# Reading a minibinder interface, mutation by mutation

The target is a bacterial protein containing a formylmethanofuran dehydrogenase subunit E domain: MKLSLEEAEKFHGHLGPYLVIGMRIGEYAMEQLGITPYFGLKVEVECPPKPPVRCLVDGLQLVTGATYGKANILVKEQNKHVRVKITNTKNNREIQIELHPDIPIKIERWYQEMSEKKVVQNILAMDTRELFQIVKNQVGE

The starting design is a 64-residue minibinder: GVVDFSEKEFEEFAKESMREIREWKKKNPKAGILRIMRFAQRYLNRMKQKHKNEFVKRIMEEFQ

Predicted complex (target, then binder):
């Protein structure tokens, strides 16, 4: 899990704020669950059907190693919220995280005031509790 | 909370913060940039936005 931001940019095509948000959510969730990438996990995403917000799915894939091809990342399209659930499939422990609804509004405002590079720096610098919250933290068997 | 650092105070705080991040990184050699950034939140949370932006830039330059 030593993916660089440069490697993420090469995969995604540019370094945008939602790519980084997905990476940050994934990194946090994996650390909280104590799991390693690629196998033994499942990612379930609820997000809007289109970019820019949907770009967080790429960030999640890059950090968790859950991929469309392995069928261990699933996306449910809807417009009310952005939620990510990551499950350790070996013991059914899971964490569910919701992006604070203020964040898309802040990003839109920042684009009016600054470059995308600075918007991304703001997202990188943001405290975890300001960026997202745990909606459910359940220890499974 | 956020501290209203002068530019000189910011440079001193940033220098000490970076030293502590380096020491932490030595104890956590497998930590990637996102984990380093999460550790650094304890220092970033003391900074106003312009100083956060500068400090993040320094972290990325050193550790990425």
């Amino acid at each position: 899990m030593k993916l660089s931001l440069e490697e993420a940019e090469k995969f995604h095509g540019h370094l945008g704020p939602y790519l980084v948000i997905g990476m940050r959510i994934g990194e946090y969730a994996m650390e909280q669950l104590g799991i390693t990438p690629y196998f033994g996990l499942k990612v379930e995403v609820e997000c809007p059907p289109k970019p820019p917000v949907r770009c967080l799915v790429d960030g999640l894939q890059l950090v968790t190693g859950a991929t469309y091809g392995k069928a261990n990342i699933l996306v449910k399209e809807q417009n009310k919220h952005v939620r990510v659930k990551i499950t350790n499939t070996k013991n059914n422990r899971e964490i569910q995280i919701e992006l604070h609804p203020d964040i898309p509004i802040k990003i839109e405002r920042w684009y009016q005031e600054m470059s995308e590079k600075k918007v991304v720096q703001n997202i990188l610098a943001m405290d975890t509790r300001e960026l997202f919250q745990i909606v459910k933290n359940q220890v499974g068997e | 909370g956020v501290v209203d650092f002068s530019e000189k105070e910011f440079e001193e705080f940033a220098k000490e913060s970076m030293r502590e991040i380096r020491e932490w990184k030595k104890k956590n050699p497998k930590a990637g940039i996102l984990r380093i950034m999460r550790f650094a939140q304890r220092y970033l949370n003391r900074m106003k936005q312009k100083h956060k932006n500068e400090f993040v830039k320094r972290i990325m330059e050193e550790f990425q």

Nothing here is measured at the bench: all structures and effects on binding are computed predictions.

The site mixes nonpolar and polar surfaces. Binder residues I33, M37, V56 and M60 cover a hydrophobic patch formed by target L5, L124 and A125. Nearby, binder L34 rests against target M23 and E27, and binder R38 forms salt bridges with target E27 and E31. Further along the binder's second helix, Q41 and N45 meet a polar stretch at target D127 and T128.

Each candidate is made from, and compared with, the best design so far, called the baseline. All mutations are in the binder.

## R35L and Q41M

The R35L/Q41M mutant looks like a large step backward in predicted binding. In the baseline, binder R35 only grazes target E27, while binder Q41 lies against target D127 and hydrogen-bonds to T128, including its backbone. The candidate has no reliably predicted pose. Methionine cannot reproduce an amide's hydrogen bonds, which is a plausible cause, but the simultaneous loss of arginine's charge may also matter.

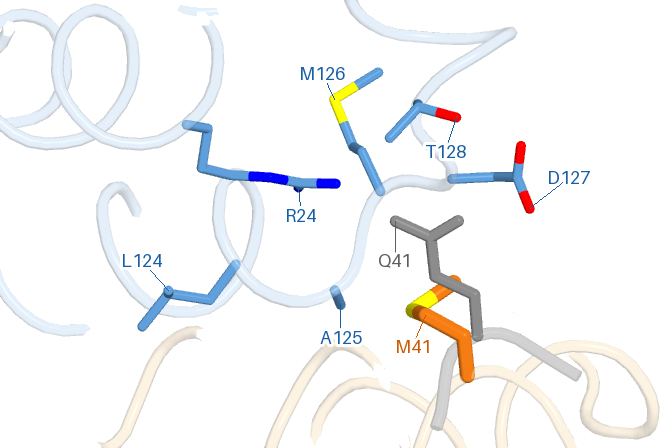
Q41M, with the old side chain in gray, the new one in orange, and target R24 and L124 through T128 in blue. Only one of the repeated predictions is pictured each time, with dashes for its possible hydrogen bonds; the text follows the consensus of the predictions, so the two can differ.

## Q41I

Q41I in the binder is predicted to weaken binding greatly. Isoleucine has no polar group to offer target T128, and the binder can no longer be placed with confidence. Because this mutation comes alone, it shows that position 41 is sensitive, probably because of glutamine's hydrogen bonds.

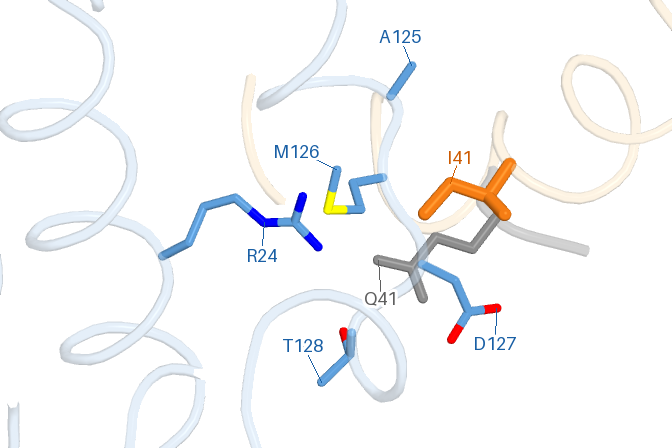
Q41I beside target R24, A125, M126, D127 and T128.

## L34N and Q49L

The L34N/Q49L variant is expected to associate with the target far less readily than the baseline. A small polar amide replaces the leucine against target M23 and E27, while in the third helix leucine replaces a glutamine that hydrogen-bonds to target N122. No dependable pose emerges, and either mutation could be responsible.

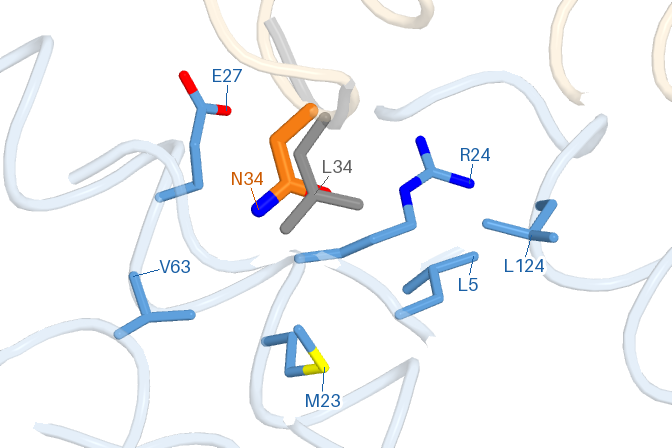
L34N, laid onto the earlier design's pose, among target L5, M23, R24, E27, V63 and L124.

## Q64V

Honestly, the Q64V mutant looks like a step backward in the prediction. Binder Q64, at the end of the chain, leans on target L5. Valine might seem a natural partner for leucine, yet the candidate's placement is uncertain. Perhaps the short, branched side chain lacks the reach, though there are no trustworthy new contacts to confirm this.

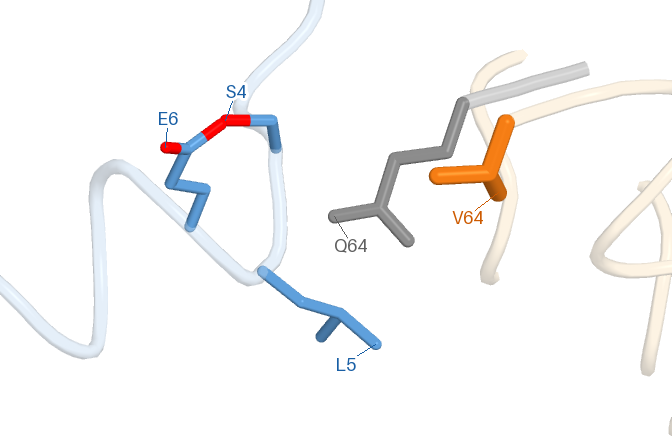
Q64V next to target S4, L5 and E6.

## P29D

P29D sharply weakens computed binding. Binder P29 sits in a loop and only brushes target K2, and with aspartate there is no convincing pose. So faint a contact does not explain the loss. Proline restricts the backbone, so it may help shape the loop leading into the second helix.

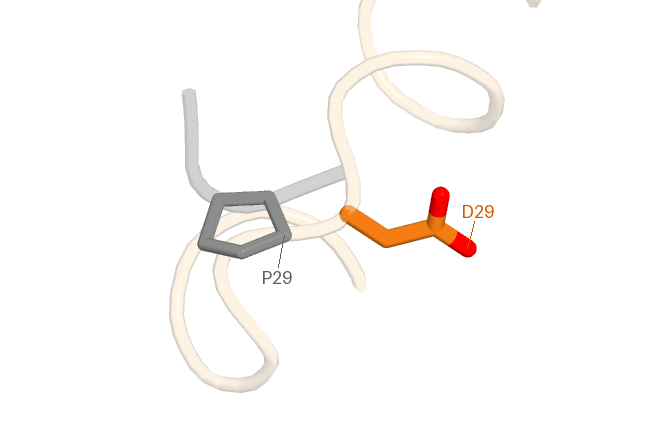
P29D, laid onto the earlier design's pose, with no target residue near enough to be drawn.

## N53Q

The N53Q variant is predicted to bind more readily than the baseline. In the binder's third helix, N53 hardly reaches target Q121 and N122. Glutamine carries the same amide one methylene further out, where it lies against target K118 and hydrogen-bonds to N122. That extra reach is the likely benefit.

Elsewhere, binder L44 gains contact with target A125, and binder R38 loses its close packing against target E31. N53Q is carried forward into the new baseline.

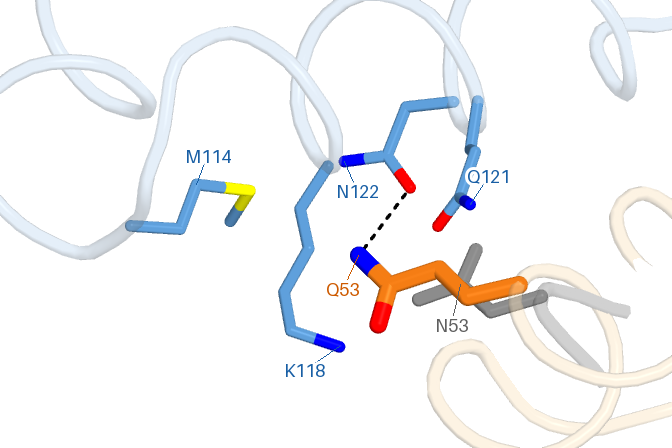
N53Q with target M114, K118, Q121 and N122.

## L34Y

The L34Y mutant looks like a major setback for modelled binding. Leucine fits against target M23 and E27, whereas tyrosine leaves the complex without a reliable arrangement. Its large, rigid ring and polar hydroxyl may be a poor match for a space that suits a compact hydrocarbon.

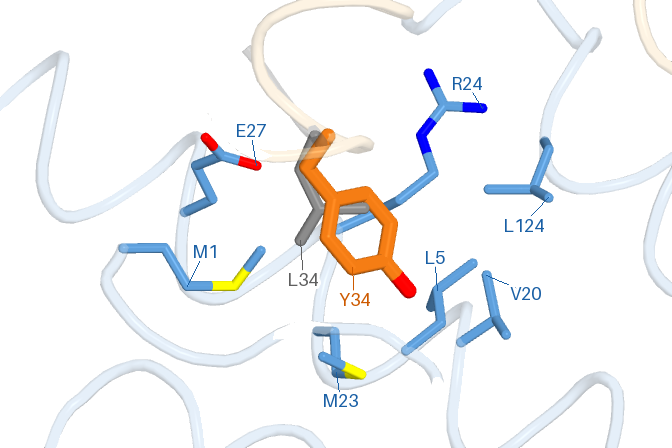
L34Y among target M1, L5, V20, M23, R24, E27 and L124.

## V56E

V56E in the binder is expected to weaken binding severely. From the third helix, valine nestles against target Q121, L124 and A125. The glutamate variant cannot be positioned with any certainty. Keeping the old pose would probably mean stripping water from a carboxylate against a largely nonpolar surface, which is costly.

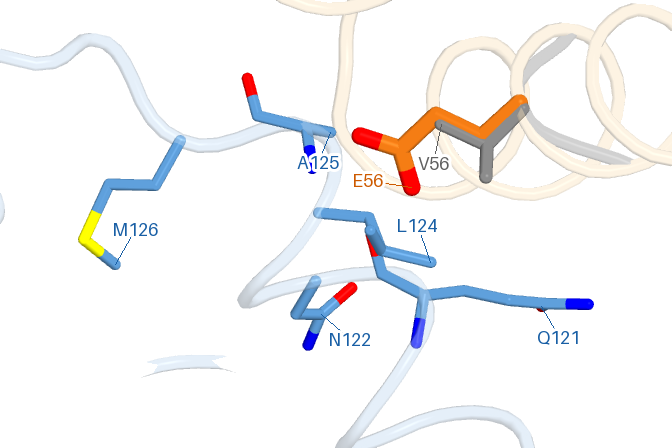
V56E, laid onto the earlier design's pose, near target Q121, N122, L124, A125 and M126.

## R35K and Q53L

With R35K and Q53L, the binder is predicted to associate far less readily. In the current baseline, binder R35 forms a salt bridge with target E31. Lysine keeps the charge but merely skims target E27. Binder L53 touches target Q121 and N122, giving up glutamine's hydrogen bond to N122 and its contact with K118.

Binder Q41 also loses its hold on target D127 and T128 and bonds to the A125 backbone, while binder K25 comes near the similarly charged target K2. The loss cannot be assigned to either mutation alone.

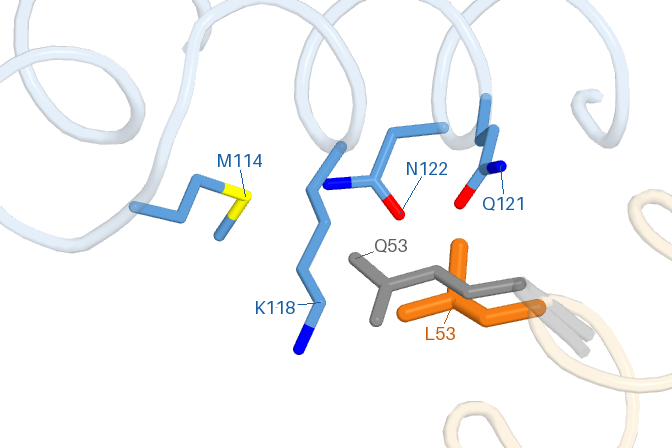
Q53L beside target M114, K118, Q121 and N122.

## R35H

The R35H mutant looks like a big step backward in the prediction. Histidine contacts target M1 and E27 and hydrogen-bonds to E27, but the salt bridge to target E31 disappears. Binder R38 packs closer to E31, yet binder Q41 loses its bond to the target T128 backbone, and binder K52 and Q53 part from target A125 and K118, respectively. A shorter, mostly neutral side chain seems a poor substitute for arginine at this acidic patch, even when it finds new neighbors.

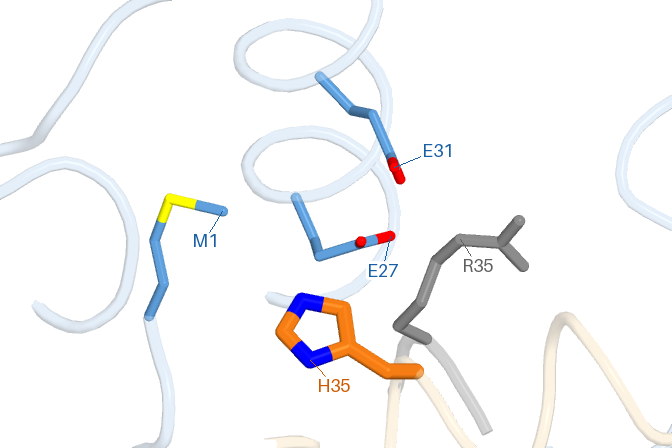
R35H with target M1, E27 and E31.

## L34R

L34R greatly weakens predicted binding. Arginine could in principle pair with target E27, but leucine's contacts with M23 and E27 give way to an unresolved pose. Together with the asparagine and tyrosine candidates, this suggests that position 34 needs a modestly sized nonpolar side chain, despite the acid next door.

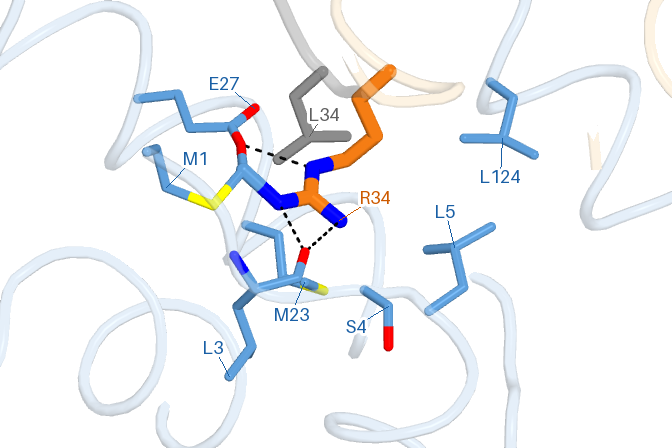
L34R among target residues including L5, M23, E27 and L124.

## K25R and N45R

The K25R/N45R variant is expected to bind less readily than the baseline. Binder K25, in the first helix, has no steady partner, and R25 brings positive charge close to target K2. Binder N45 touches and hydrogen-bonds to target D127, whereas R45 makes no lasting contact despite its complementary charge.

Binder R35 also loses its salt bridge, and binder Q41 trades target D127 and the T128 backbone for the A125 backbone. Binder L34 gains contact with target R24. Repulsion and a disturbed polar network could both contribute to the decline.

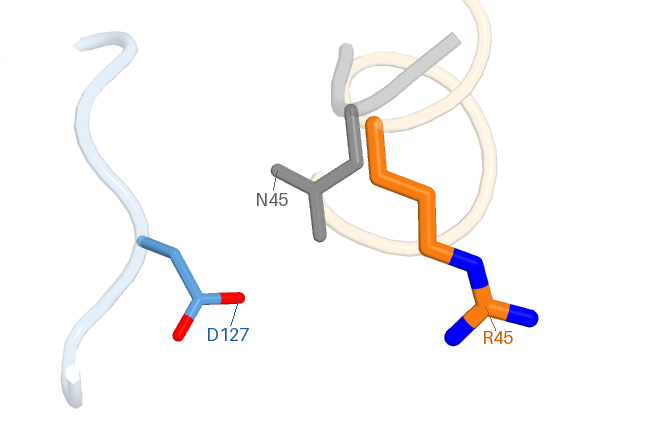
N45R beside target D127.

## K30Y and L44V

Honestly, the K30Y/L44V mutant looks like a setback for computed binding. Loop position 30 has no steady target contact before or after, and binder V44 touches target A125 just as leucine does. The losses appear elsewhere: binder M37 leaves target L124, and binder Q41 loses its bond to the target T128 backbone. The second helix may sit a little differently, but which mutation moves it is unclear.

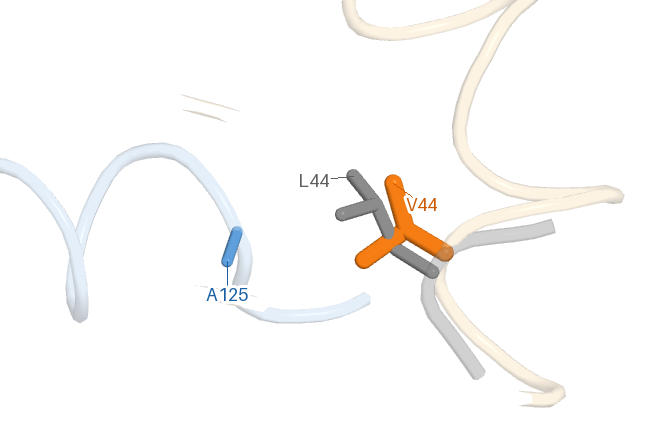
L44V next to target A125.

## Q41N

Q41N in the binder is predicted to weaken binding drastically. Baseline Q41 hydrogen-bonds to the backbone of target M126 and T128 and to the T128 side chain, while resting on D127. Asparagine only grazes this region, and binder M60 also loses contact with target L5. The amide survives but is apparently too short to reach, echoing the effect of length at position 53.

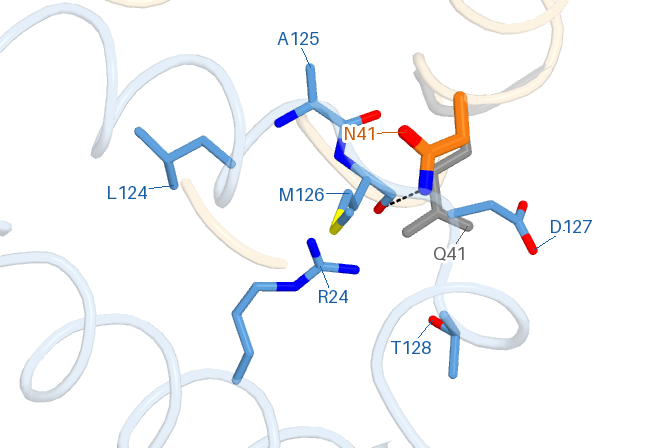
Q41N with target R24 and L124 through T128.

## Q41I revisited

On the baseline containing N53Q, the Q41I variant is expected to associate far less readily. This time there is a pose to inspect. Isoleucine lies against target A125, M126 and D127 but makes none of glutamine's hydrogen bonds. Binder K52 and M60 lose target A125 and L5, respectively, and binder K25 approaches target K2, although binder L34 gains target R24. Taken together, the position 41 candidates suggest that both polarity and reach are needed.

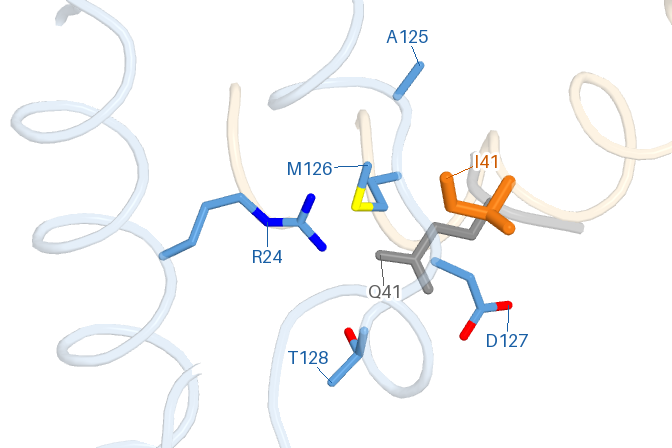
Q41I near target R24, A125, M126, D127 and T128.

## N45S

The N45S mutant looks like a large step backward in modelled binding. Serine can form hydrogen bonds, but it fails to keep asparagine's contact with target D127. As in the candidate containing N45R, binder R35 loses its salt bridge, and binder Q41 shifts from target D127 and the T128 backbone to the A125 backbone. Since longer and shorter replacements accompany the same disruption, N45 plausibly helps keep the second helix aligned.

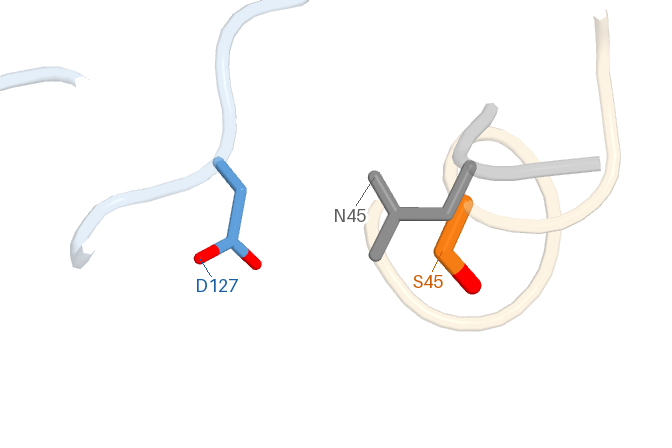
N45S beside target D127.

## M37F and E61D

M37F and E61D together strengthen predicted binding. In the second helix, phenylalanine keeps methionine's contact with target L124. In the third, neither E61 nor D61 steadily touches the target. Binder Q64 gains a hydrogen bond to the backbone of target L5.

A rigid aromatic ring may fill the hydrophobic patch better, or the shorter acid may alter how the binder's tail lies. Neither is tested alone, so the credit belongs to the pair, and both join N53Q in the baseline.

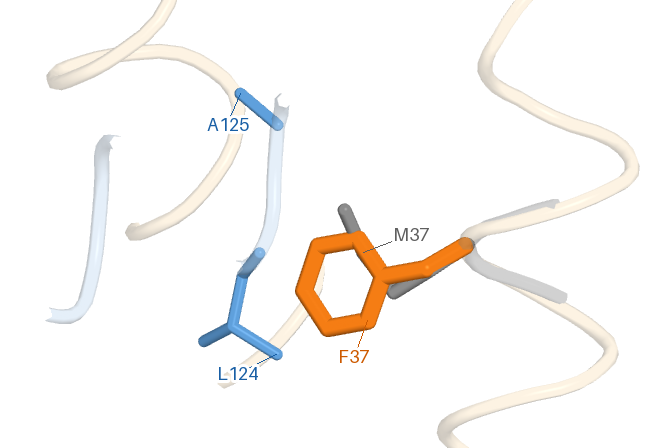
M37F with target L124 and A125.

## Q53Y and M60F

The Q53Y/M60F variant is predicted to bind far less readily than the baseline. Like glutamine, binder Y53 touches target K118 and Q121 and hydrogen-bonds to N122, and it also packs against N122. Binder F60 keeps methionine's contact with target L5 and adds L124.

However, binder V56 loses target L124, and binder Q64 loses target S4 and its bond to the L5 backbone. The added bulk may prop the third helix away from the surface, though the two rings' effects cannot be separated. Local gains can come at their neighbors' expense.

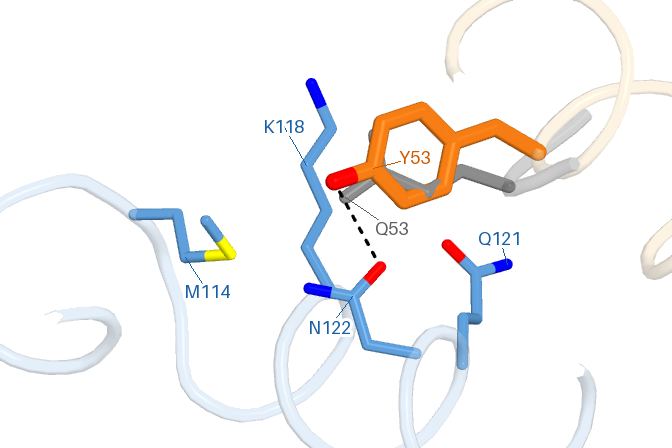
Q53Y among target M114, K118, Q121 and N122.

## Q49M

The Q49M mutant looks like an improvement in predicted binding. Binder Q49 touches and hydrogen-bonds to target N122. Methionine gives up that bond, stays against N122 and reaches target W110. Its flexible, sulfur-containing side chain suits an aromatic ring, and that contact probably outweighs a hydrogen bond for which water can compete. Q49M is kept.

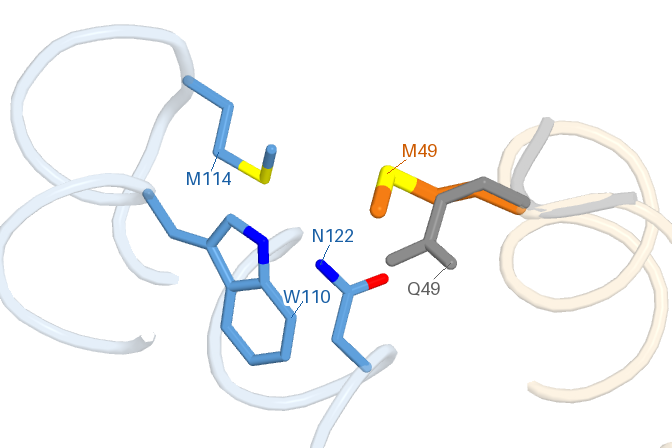
Q49M beside target W110, M114 and N122.

## The resulting design

The best design combines M37F, Q49M, N53Q and E61D. Its modelled interface is confident, and it is predicted to bind far better than the starting design.

Its sequence is: GVVDFSEKEFEEFAKESMREIREWKKKNPKAGILRIFRFAQRYLNRMKMKHKQEFVKRIMDEFQ

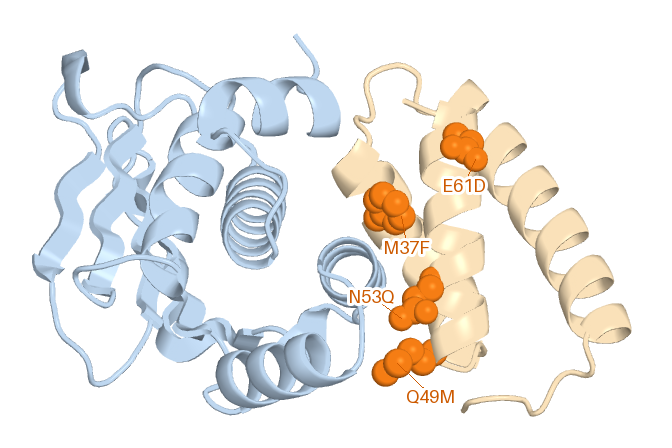
The whole final complex, with the target in pale blue, the binder in pale orange, and side chains that differ from the start as orange spheres.

## What this target wants from a binder

The predictions favor precisely placed amides: glutamine at binder position 41 for target M126 through T128, asparagine at 45 for target D127, and glutamine at 53 for target K118, Q121 and N122. Arginines at binder positions 35 and 38 complement the acidic patch at target E27 and E31, although 38 is never varied.

Around these, the predictions favor fitted nonpolar side chains: binder L34 against target M23, binder V56 against target L124 and A125, and binder M49 against target W110. Binder F37 also meets target L124, but its support comes only in combination with E61D. Binder I33, M60 and Q64 cover target L5, and proline is preferred to aspartate at loop position 29.

They argue against shortening or removing the amides at binder positions 41, 45 and 53, giving up arginine at 35, placing charge at 34 or 56, and adding large rings at 34 or at 53 and 60 together. Above all, they favor mutations that add a contact while leaving the hydrogen bonds of binder Q41 and the surrounding packing intact.